User: The target is an HTH MarR-type domain-containing protein from Fictibacillus. How does this 82-residue minibinder sit on it?

Target: MKRESINFIVLLQTVVNIKDEITNGESLGFIQVHMLLLVKKYKNMTVTEIALKMYVKQPSVSALSDKLIKKGLIQRKYNQLDRRSVSISLSDNGMVKAEQLKRKTEDIMKRMEENISLEERIVFNQILSKIDV

Starting binder: MKKKKKKKFRRRIVKLLKKELRILKRQERIVERLLKRVSGGGGKELAKILRKLLKVIKQVIQIFYFVLTFLEDIEEEEEEEE

Here is the predicted structure of the unmutated complex.
């Protein structure tokens, strides 16, 4: 097995482990965490914009929205000039939760970055140099 | 690690993730087409395997989108400080 193949597998495992660590100890699933952090970053987002950013279908975003509204974390906002324009924003409780989740995600990613060995970083850079112009 | 080297390393990870994401989306479409063919042909056990594979591919794609969004957020915050 080539060292490049092993390092790619380690990268994939690390990325998958991020999902598990973010949701550990939370009442929210990964997709709900993802949506909260997106809406925190971009603020007022339509269902279409959220679906594109999350790589999910619009009906899935609508179902996620209903669940998060029930939890009091997000709200729908209608444009008074155009009732067809519906956006999703964080509630006050949603902002508090999203800030906690952002901090948790930053800590997890920093720890994962620190755990990548110097040798693995060198191999990643060598692979990237061969691909890059 | 110095701030400039950390930014360069992060940008290289983003390039790699975007490349792999395109490959994963292509693989997802191939598996979806295969599953449609097998389901019409009565290959029950093969269809079960393909559904599991498709689920894993979709989950990895969704995690890649999350990581890319978060890395781009960090990059934008650092550019505003400069």
């Amino acid at each position: 097995m080539k060292r490049e193949s092993i390092n790619f597998i380690v990268l994939l495992q690390t990325v998958v482990n991020i999902k598990d660590e973010i949701t550990n100890g939370e009442s929210l699933g990964f997709i709900q965490v993802h949506m909260l952090l997106l809406v925190k970053k971009y603020k007022n987002m339509t269902v279409t914009e959220i679906a594109l950013k999350m790589y999910v279908k619009q009906p899935s975003v609508s179902a996620l929205s209903d669940k998060l509204i029930k939890k009091g974390l997000i709200q729908r906002k209608y444009n008074q000039l155009d009732r067809r324009s519906v956006s999703i924003s964080l509630s006050d409780n949603g902002m508090v939760k999203a800030e906690q989740l952002k901090r948790k995600t930053e800590d997890i990613m920093k720890r994962m970055e620190e755990n990548i060995s110097l040798e693995e970083r060198i191999v990643f850079n060598q692979i990237l140099s061969k691909i890059d112009v | 690690m110095k701030k400039k080297k950390k930014k360069k390393f992060r940008r290289r990870i983003v390039k790699l993730l975007k490349k792999e994401l395109r490959i994963l989306k292509r693989q997802e479409r191939i598996v979806e087409r295969l599953l449609k063919r097998v389901s019409g042909g009565g290959g029950k056990e093969l269809a079960k395997i393909l559904r599991k594979l498709l689920k894993v591919i979709k989950q990895v794609i969704q995690i890649f989108y999350f990581v890319l969004t978060f890395l781009e957020d960090i990059e934008e915050e650092e550019e505003e400080e400069e």

Expert: Every structure and outcome here is computed rather than measured. The binder's second helix lays Ile63, Phe66, Val67 and Phe70 along a largely hydrophobic target surface that includes Val15, Phe30 and Met109. Both binder helices meet the target's Tyr55, while binder Asp73 and Glu77 pair with target Lys41 and Lys102.

User: In the first helix, Leu16 rests against target Leu11. What does L16I do?

Expert: The prediction is essentially unchanged, so the starting design remains the current lead. Isoleucine only grazes target Asn7 and Leu11, suggesting that close contact there matters little.

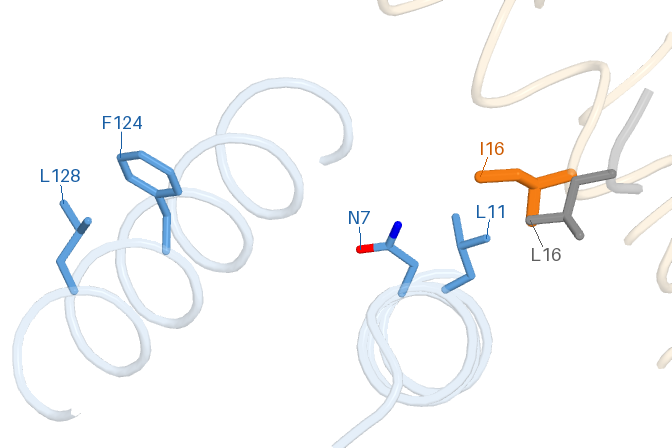
L16I beside target Asn7 and Leu11, with the old side chain gray, the new one orange and target residues blue. Throughout, dashed lines are the polar contacts of just the one model drawn; some don't hold up in repeat predictions, and the text doesn't count them.

User: Ile63 lies against target Val15, Lys19 and Phe30. What about I63V?

Expert: It comes out level and is not kept. Valine holds those neighbors and adds target Ile18, perhaps offsetting its smaller size.

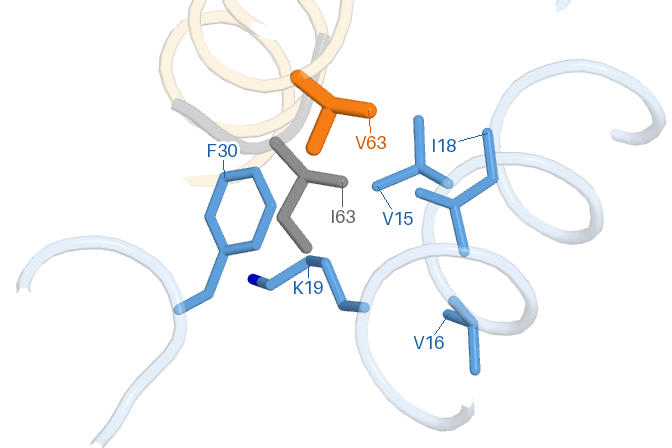
I63V with target Val15, Ile18, Lys19 and Phe30.

User: Take K8Q, V56D and F64L together. Only Phe64 has a steady partner, target Val15.

Expert: This mutant comes out ahead in the prediction and becomes the current lead. Gln8 has no steady partner, Asp56 brushes target Phe8, and Leu64 only skims Val15. Binder Phe9 gains target Phe124, while Phe66 loses target Met109. These shifts do not clearly explain the gain, and no single substitution can be credited.

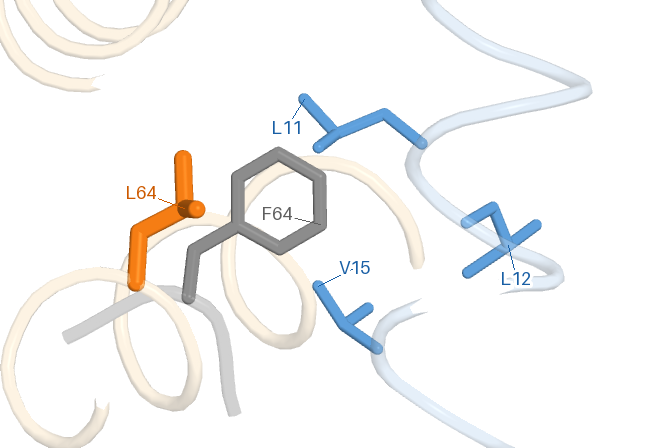
F64L with target Leu11, Leu12 and Val15.

User: Lys58 has no lasting contact with the target. How does K58L fare?

Expert: It is predicted to strengthen binding and joins the current lead. Leucine settles against target Tyr55, and binder Phe66 regains target Met109. A nonpolar side chain probably covers the tyrosine ring better than a flexible, charged lysine.

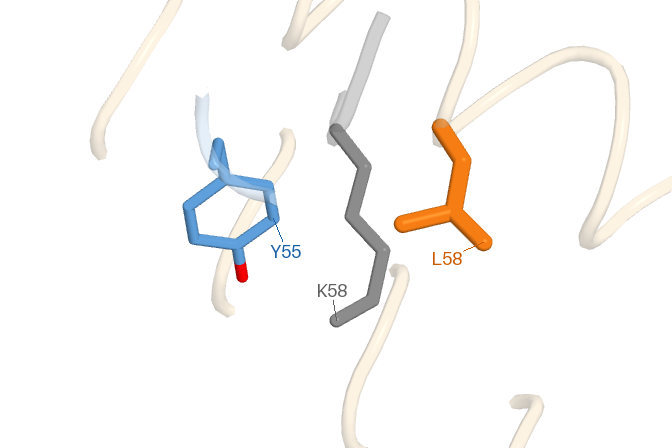
K58L beside target Tyr55.

User: Next, I13M with F66S. Ile13 has no steady partner, while Phe66 sits among target Ile22, Phe30, His34, Leu37, Thr105 and Met109.

Expert: The calculation disfavors the pair. Met13 reaches target Ile116, and Ser66 hydrogen-bonds to His34, but of the old pocket it keeps only that residue and Phe30. Removing the ring likely leaves a hydrophobic hollow unfilled, though the two changes are not separated.

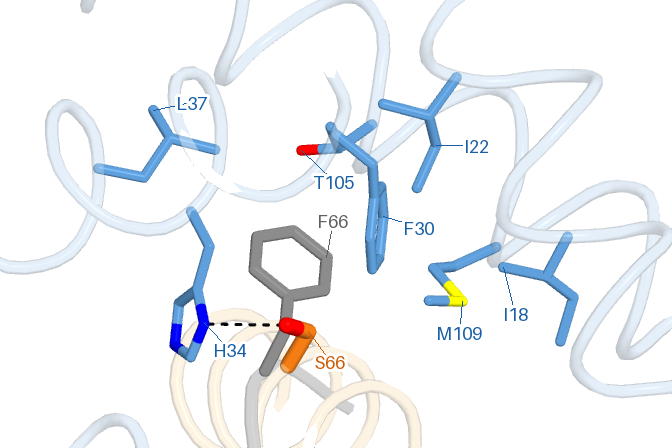
F66S with target Ile22, Phe30, His34 and Leu37.

User: Tyr65 leans on the target's Tyr55. What happens with Y65S?

Expert: This is expected to hurt. Serine merely grazes target Lys53, and binder Gln62 also stops resting on Tyr55. Thinner cover around that ring may be the cause, despite new contacts with target Phe8 and Leu12 elsewhere.

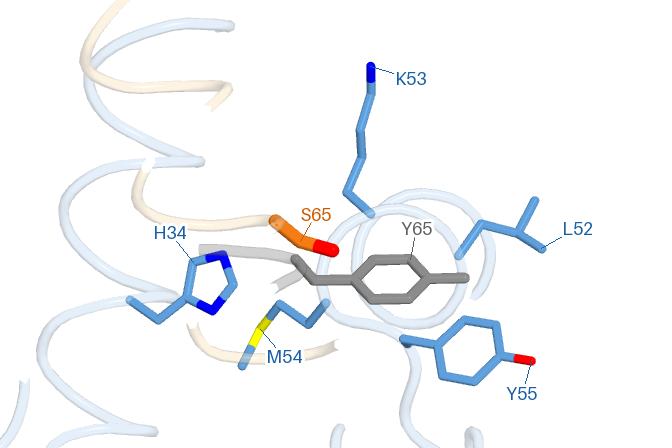
Y65S with target Lys53 and Tyr55.

User: Phe70 covers target Lys102, Thr105, Glu106 and Met109. And F70D?

Expert: The mutant comes out behind in the prediction. Aspartate hardly reaches those residues, although binder Asp73 gains a salt bridge to Lys102. The likely costs are lost nonpolar surface and a negative charge near Glu106.

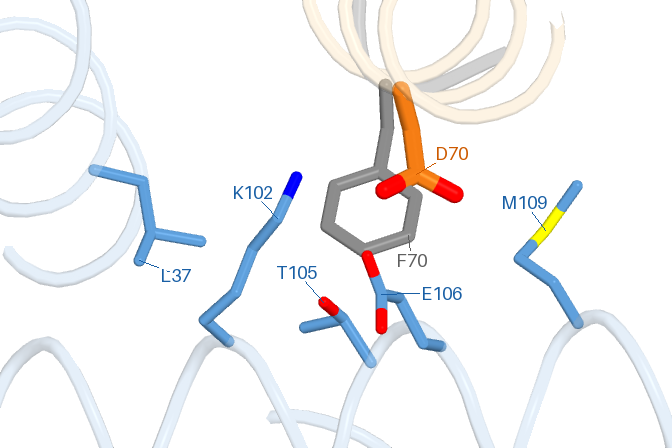
F70D with target Lys102, Thr105, Glu106 and Met109.

User: Lys6 just brushes target Glu113. Does K6P matter?

Expert: The calculation shows no real difference, and the current lead stands. Proline has no steady target contact. It can disrupt helices, but may be tolerated this near the chain's start.

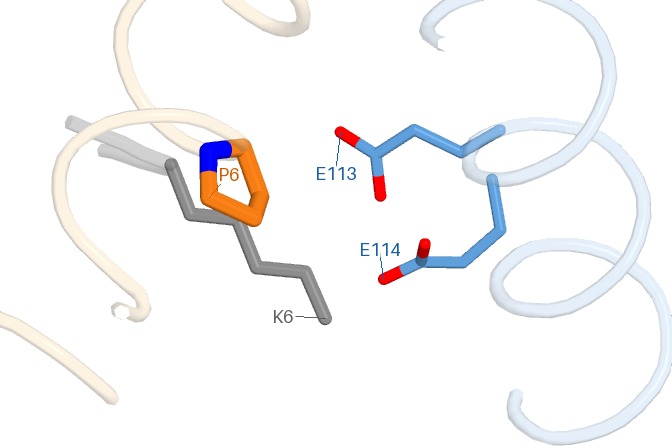
K6P near target Glu113 and Glu114.

User: Now combine I63V, L71M and E72T. Ile63 meets target Val15, Lys19 and Phe30, while Leu71 skims target Met109 and Glu72 skims target Lys41.

Expert: The mutant ties with the current lead in the prediction and is set aside. Val63 again adds target Ile18, Met71 grazes target Glu113, and Thr72 has no steady partner. Binder Gln59 gains a hydrogen bond to Lys19, with no evident net benefit.

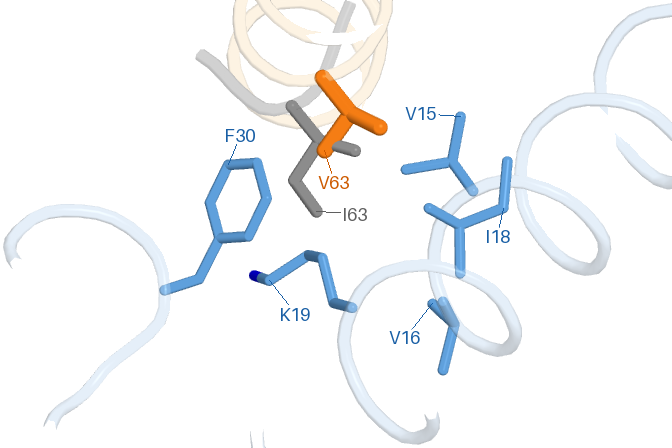
I63V with target Val15, Ile18, Lys19 and Phe30.

User: Asp73 forms a salt bridge with target Lys41. What does D73K do?

Expert: It is predicted to weaken binding. The new lysine lies against target Lys41 and Lys102, so charge repulsion probably replaces attraction.

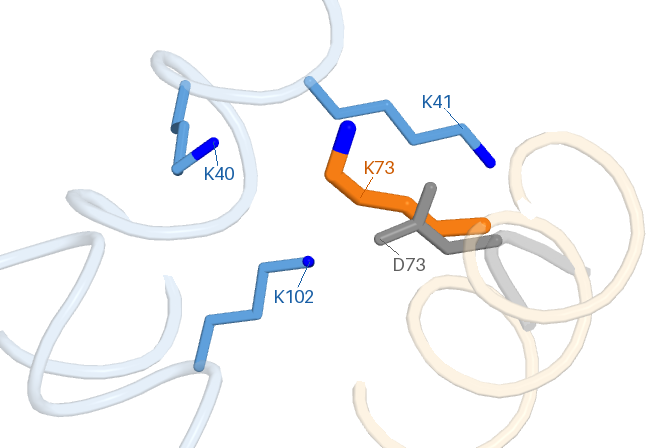
D73K with target Lys41 and Lys102.

User: Consider Q62L, F66H and D73Y. Gln62 touches target Tyr55 and Val56 and hydrogen-bonds to the Tyr55 backbone. Phe66 fills its pocket by target Phe30, and Asp73 pairs with target Lys41.

Expert: The calculation strongly disfavors this mutant and cannot place it reliably, so its new contacts are unknown. Giving up a hydrogen bond, a hydrophobic ring and a salt bridge together may be too much, but the blame cannot be divided.

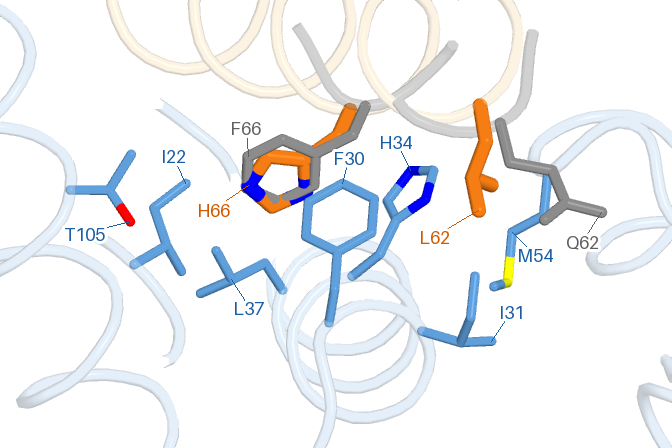
F66H and Q62L with target Phe30, His34, Leu37 and Met54.

User: What about V60L, I61N and E72Q? Val60 has no steady partner, Ile61 rests on target Tyr55, and Glu72 brushes target Lys41.

Expert: They come out far behind in the prediction. Leu60 reaches target Leu12, but Asn61 and Gln72 hold no steady contacts. Binder Glu28 and Leu58 come away from Tyr55, and Gln62 loses its backbone hydrogen bond. Unraveling of that cluster is a plausible cause, though no substitution is isolated.

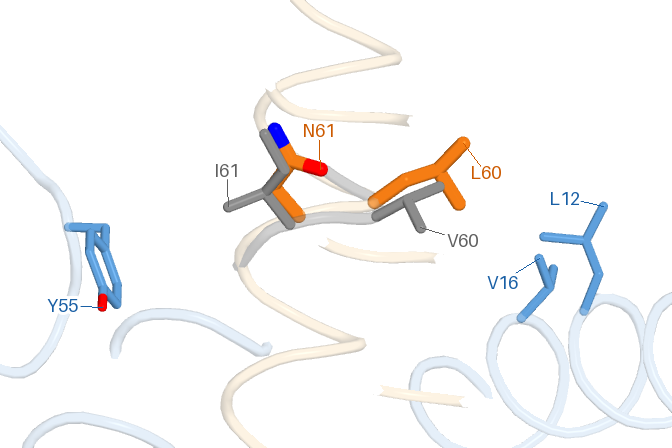
V60L and I61N with target Leu12, Val16 and Tyr55.

User: Back to Tyr65, which lies against target Tyr55. How does Y65E fare?

Expert: It is expected neither to help nor to hurt, and tyrosine stays. Glutamate lightly touches target His34, Lys53 and Tyr55, and binder Gln62 keeps the Tyr55 contact it loses with serine. An aromatic ring thus seems optional here, perhaps provided the surrounding contacts survive.

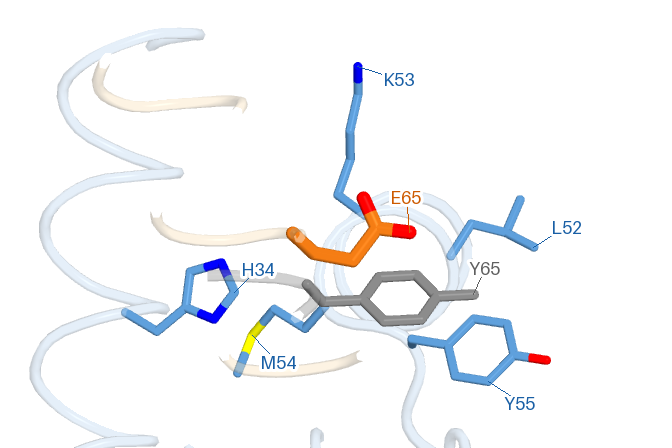
Y65E with target His34, Lys53 and Tyr55.

User: Take F9W, V67I and E72K. Phe9 contacts target Ile116, Val67 contacts target Met109, and Glu72 grazes target Lys41.

Expert: The prediction hardly moves, so none is kept. Trp9 shifts to target Arg121 and Phe124, Ile67 adds target Val15 and Ile18, and Lys72 has no steady partner. Extra contacts alone do not guarantee a gain.

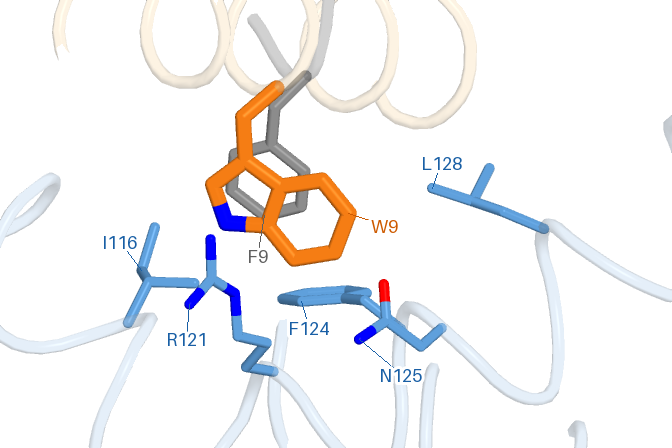
F9W with target Ile116, Arg121 and Phe124.

User: And F9M alone, replacing the ring that touches target Ile116?

Expert: This also comes out even in the prediction and is not adopted. Methionine rests on target Ser117 instead, suggesting that this position accepts various large nonpolar side chains.

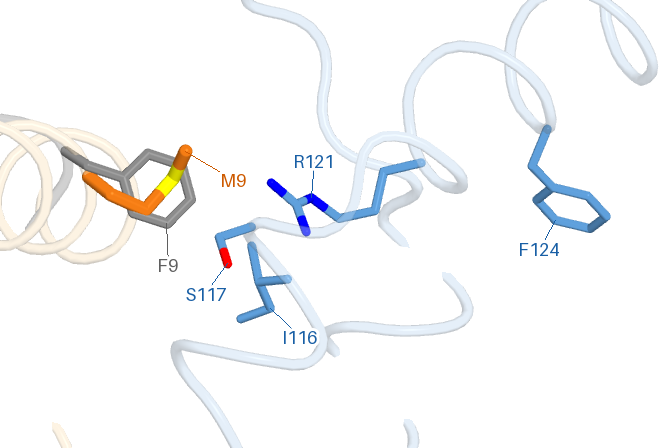
F9M with target Ile116 and Ser117.

User: What of K6T, R12E and L64V? Lys6 brushes target Glu113, Arg12 has no steady partner, and Leu64 now sits against target Val15.

Expert: Predicted binding is about the same, and the current lead stays. Thr6 grazes Glu113, Glu12 finds no steady partner, and Val64 only skims Val15. These positions appear tolerant.

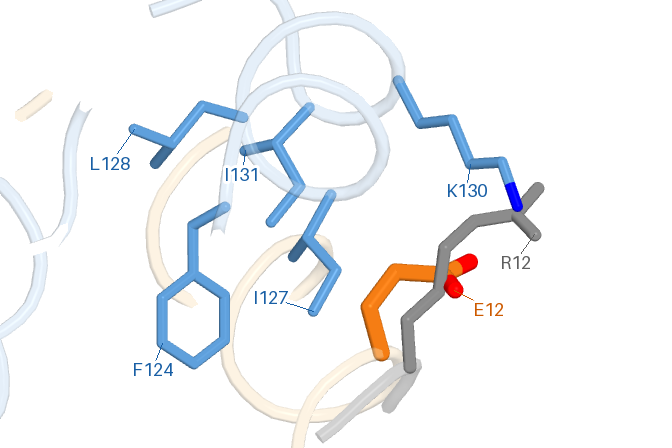
R12E near target Phe124, Leu128 and Lys130.

User: Glu77 pairs with target Lys102 but sits near the like-charged target Glu106. Does E77D change anything?

Expert: The calculation has no clear preference, so glutamate remains. Aspartate keeps the salt bridge and avoids the close approach to Glu106, suggesting that this repulsion costs little.

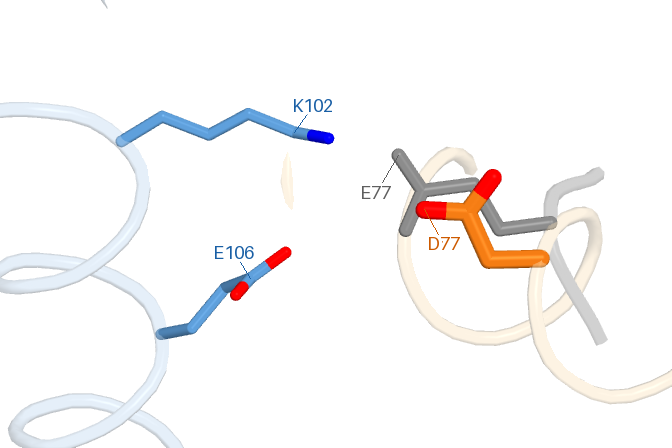
E77D with target Lys102 and Glu106.

User: Next, R12N with V67L. Arg12 has no steady partner, and Val67 touches target Met109.

Expert: The pair is favored by the calculation and becomes the current lead. Asn12 brushes target Asn125, while Leu67 spans target Ile18 and Met109. Binder Leu16 and Glu20 also gain target Ile6. Leucine may fit the hydrophobic surface better, but the mutant containing Ile67 also reaches Ile18 without a gain, and neither substitution here is tested alone.

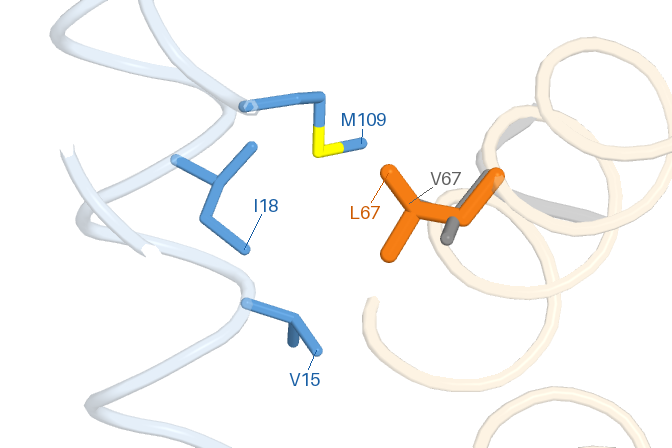
V67L with target Val15, Ile18 and Met109.

User: Ile63 now contacts target Val15, Val16, Lys19 and Phe30. What does I63V do in this setting?

Expert: Here it is expected to hurt, so isoleucine stays. Valine loses Val16 and, unlike before, does not pick up target Ile18, which binder Leu67 now touches. That may explain why a previously neutral substitution carries a cost.

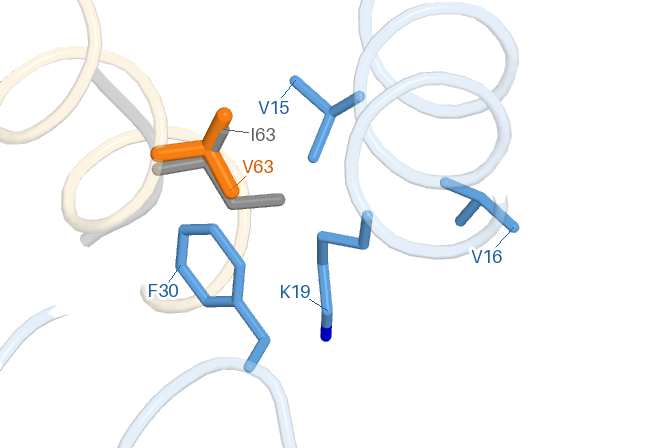
I63V with target Val15, Val16, Lys19 and Phe30.

User: Which design is best overall?

Expert: The one carrying K8Q, R12N, V56D, K58L, F64L and V67L. It comes out far ahead of the start in the prediction, with a confidently modelled interface.

Final binder: MKKKKKKQFRRNIVKLLKKELRILKRQERIVERLLKRVSGGGGKELAKILRKLLKDILQVIQILYFLLTFLEDIEEEEEEEE

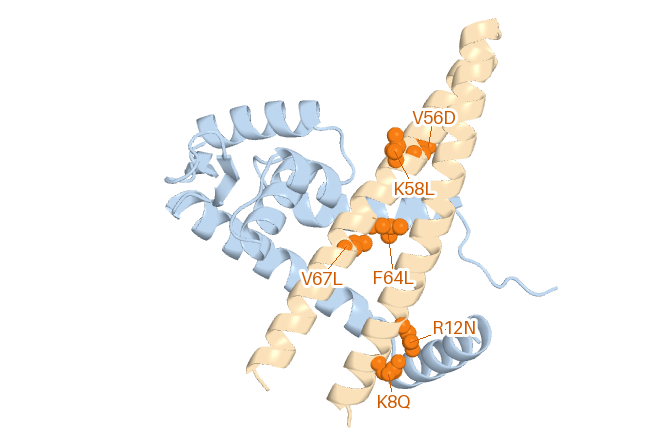
The final complex, with the target pale blue, the binder pale orange and side chains that differ from the start as orange spheres.

User: So what does this target want from a binder?

Expert: The predictions favor a hydrophobic face on the second helix: isoleucine at 63 against target Val15, Val16 and Phe30, phenylalanine at 66 and 70 over the surface running from target Ile22 to Met109, and probably leucine at 67. They also favor enclosing target Tyr55, with nonpolar Leu58 and Ile61 on its side chain and Gln62 hydrogen-bonded to its backbone. Acidic residues at binder positions 73 and 77 suit target Lys41 and Lys102, while positions 6, 9 and 16 tolerate some variation.

The calculations argue against small or polar replacements for the two phenylalanines, serine at 65, a positive charge at 73 and changes that strip contacts from Tyr55. They also favor rechecking a neutral substitution once its neighbors change.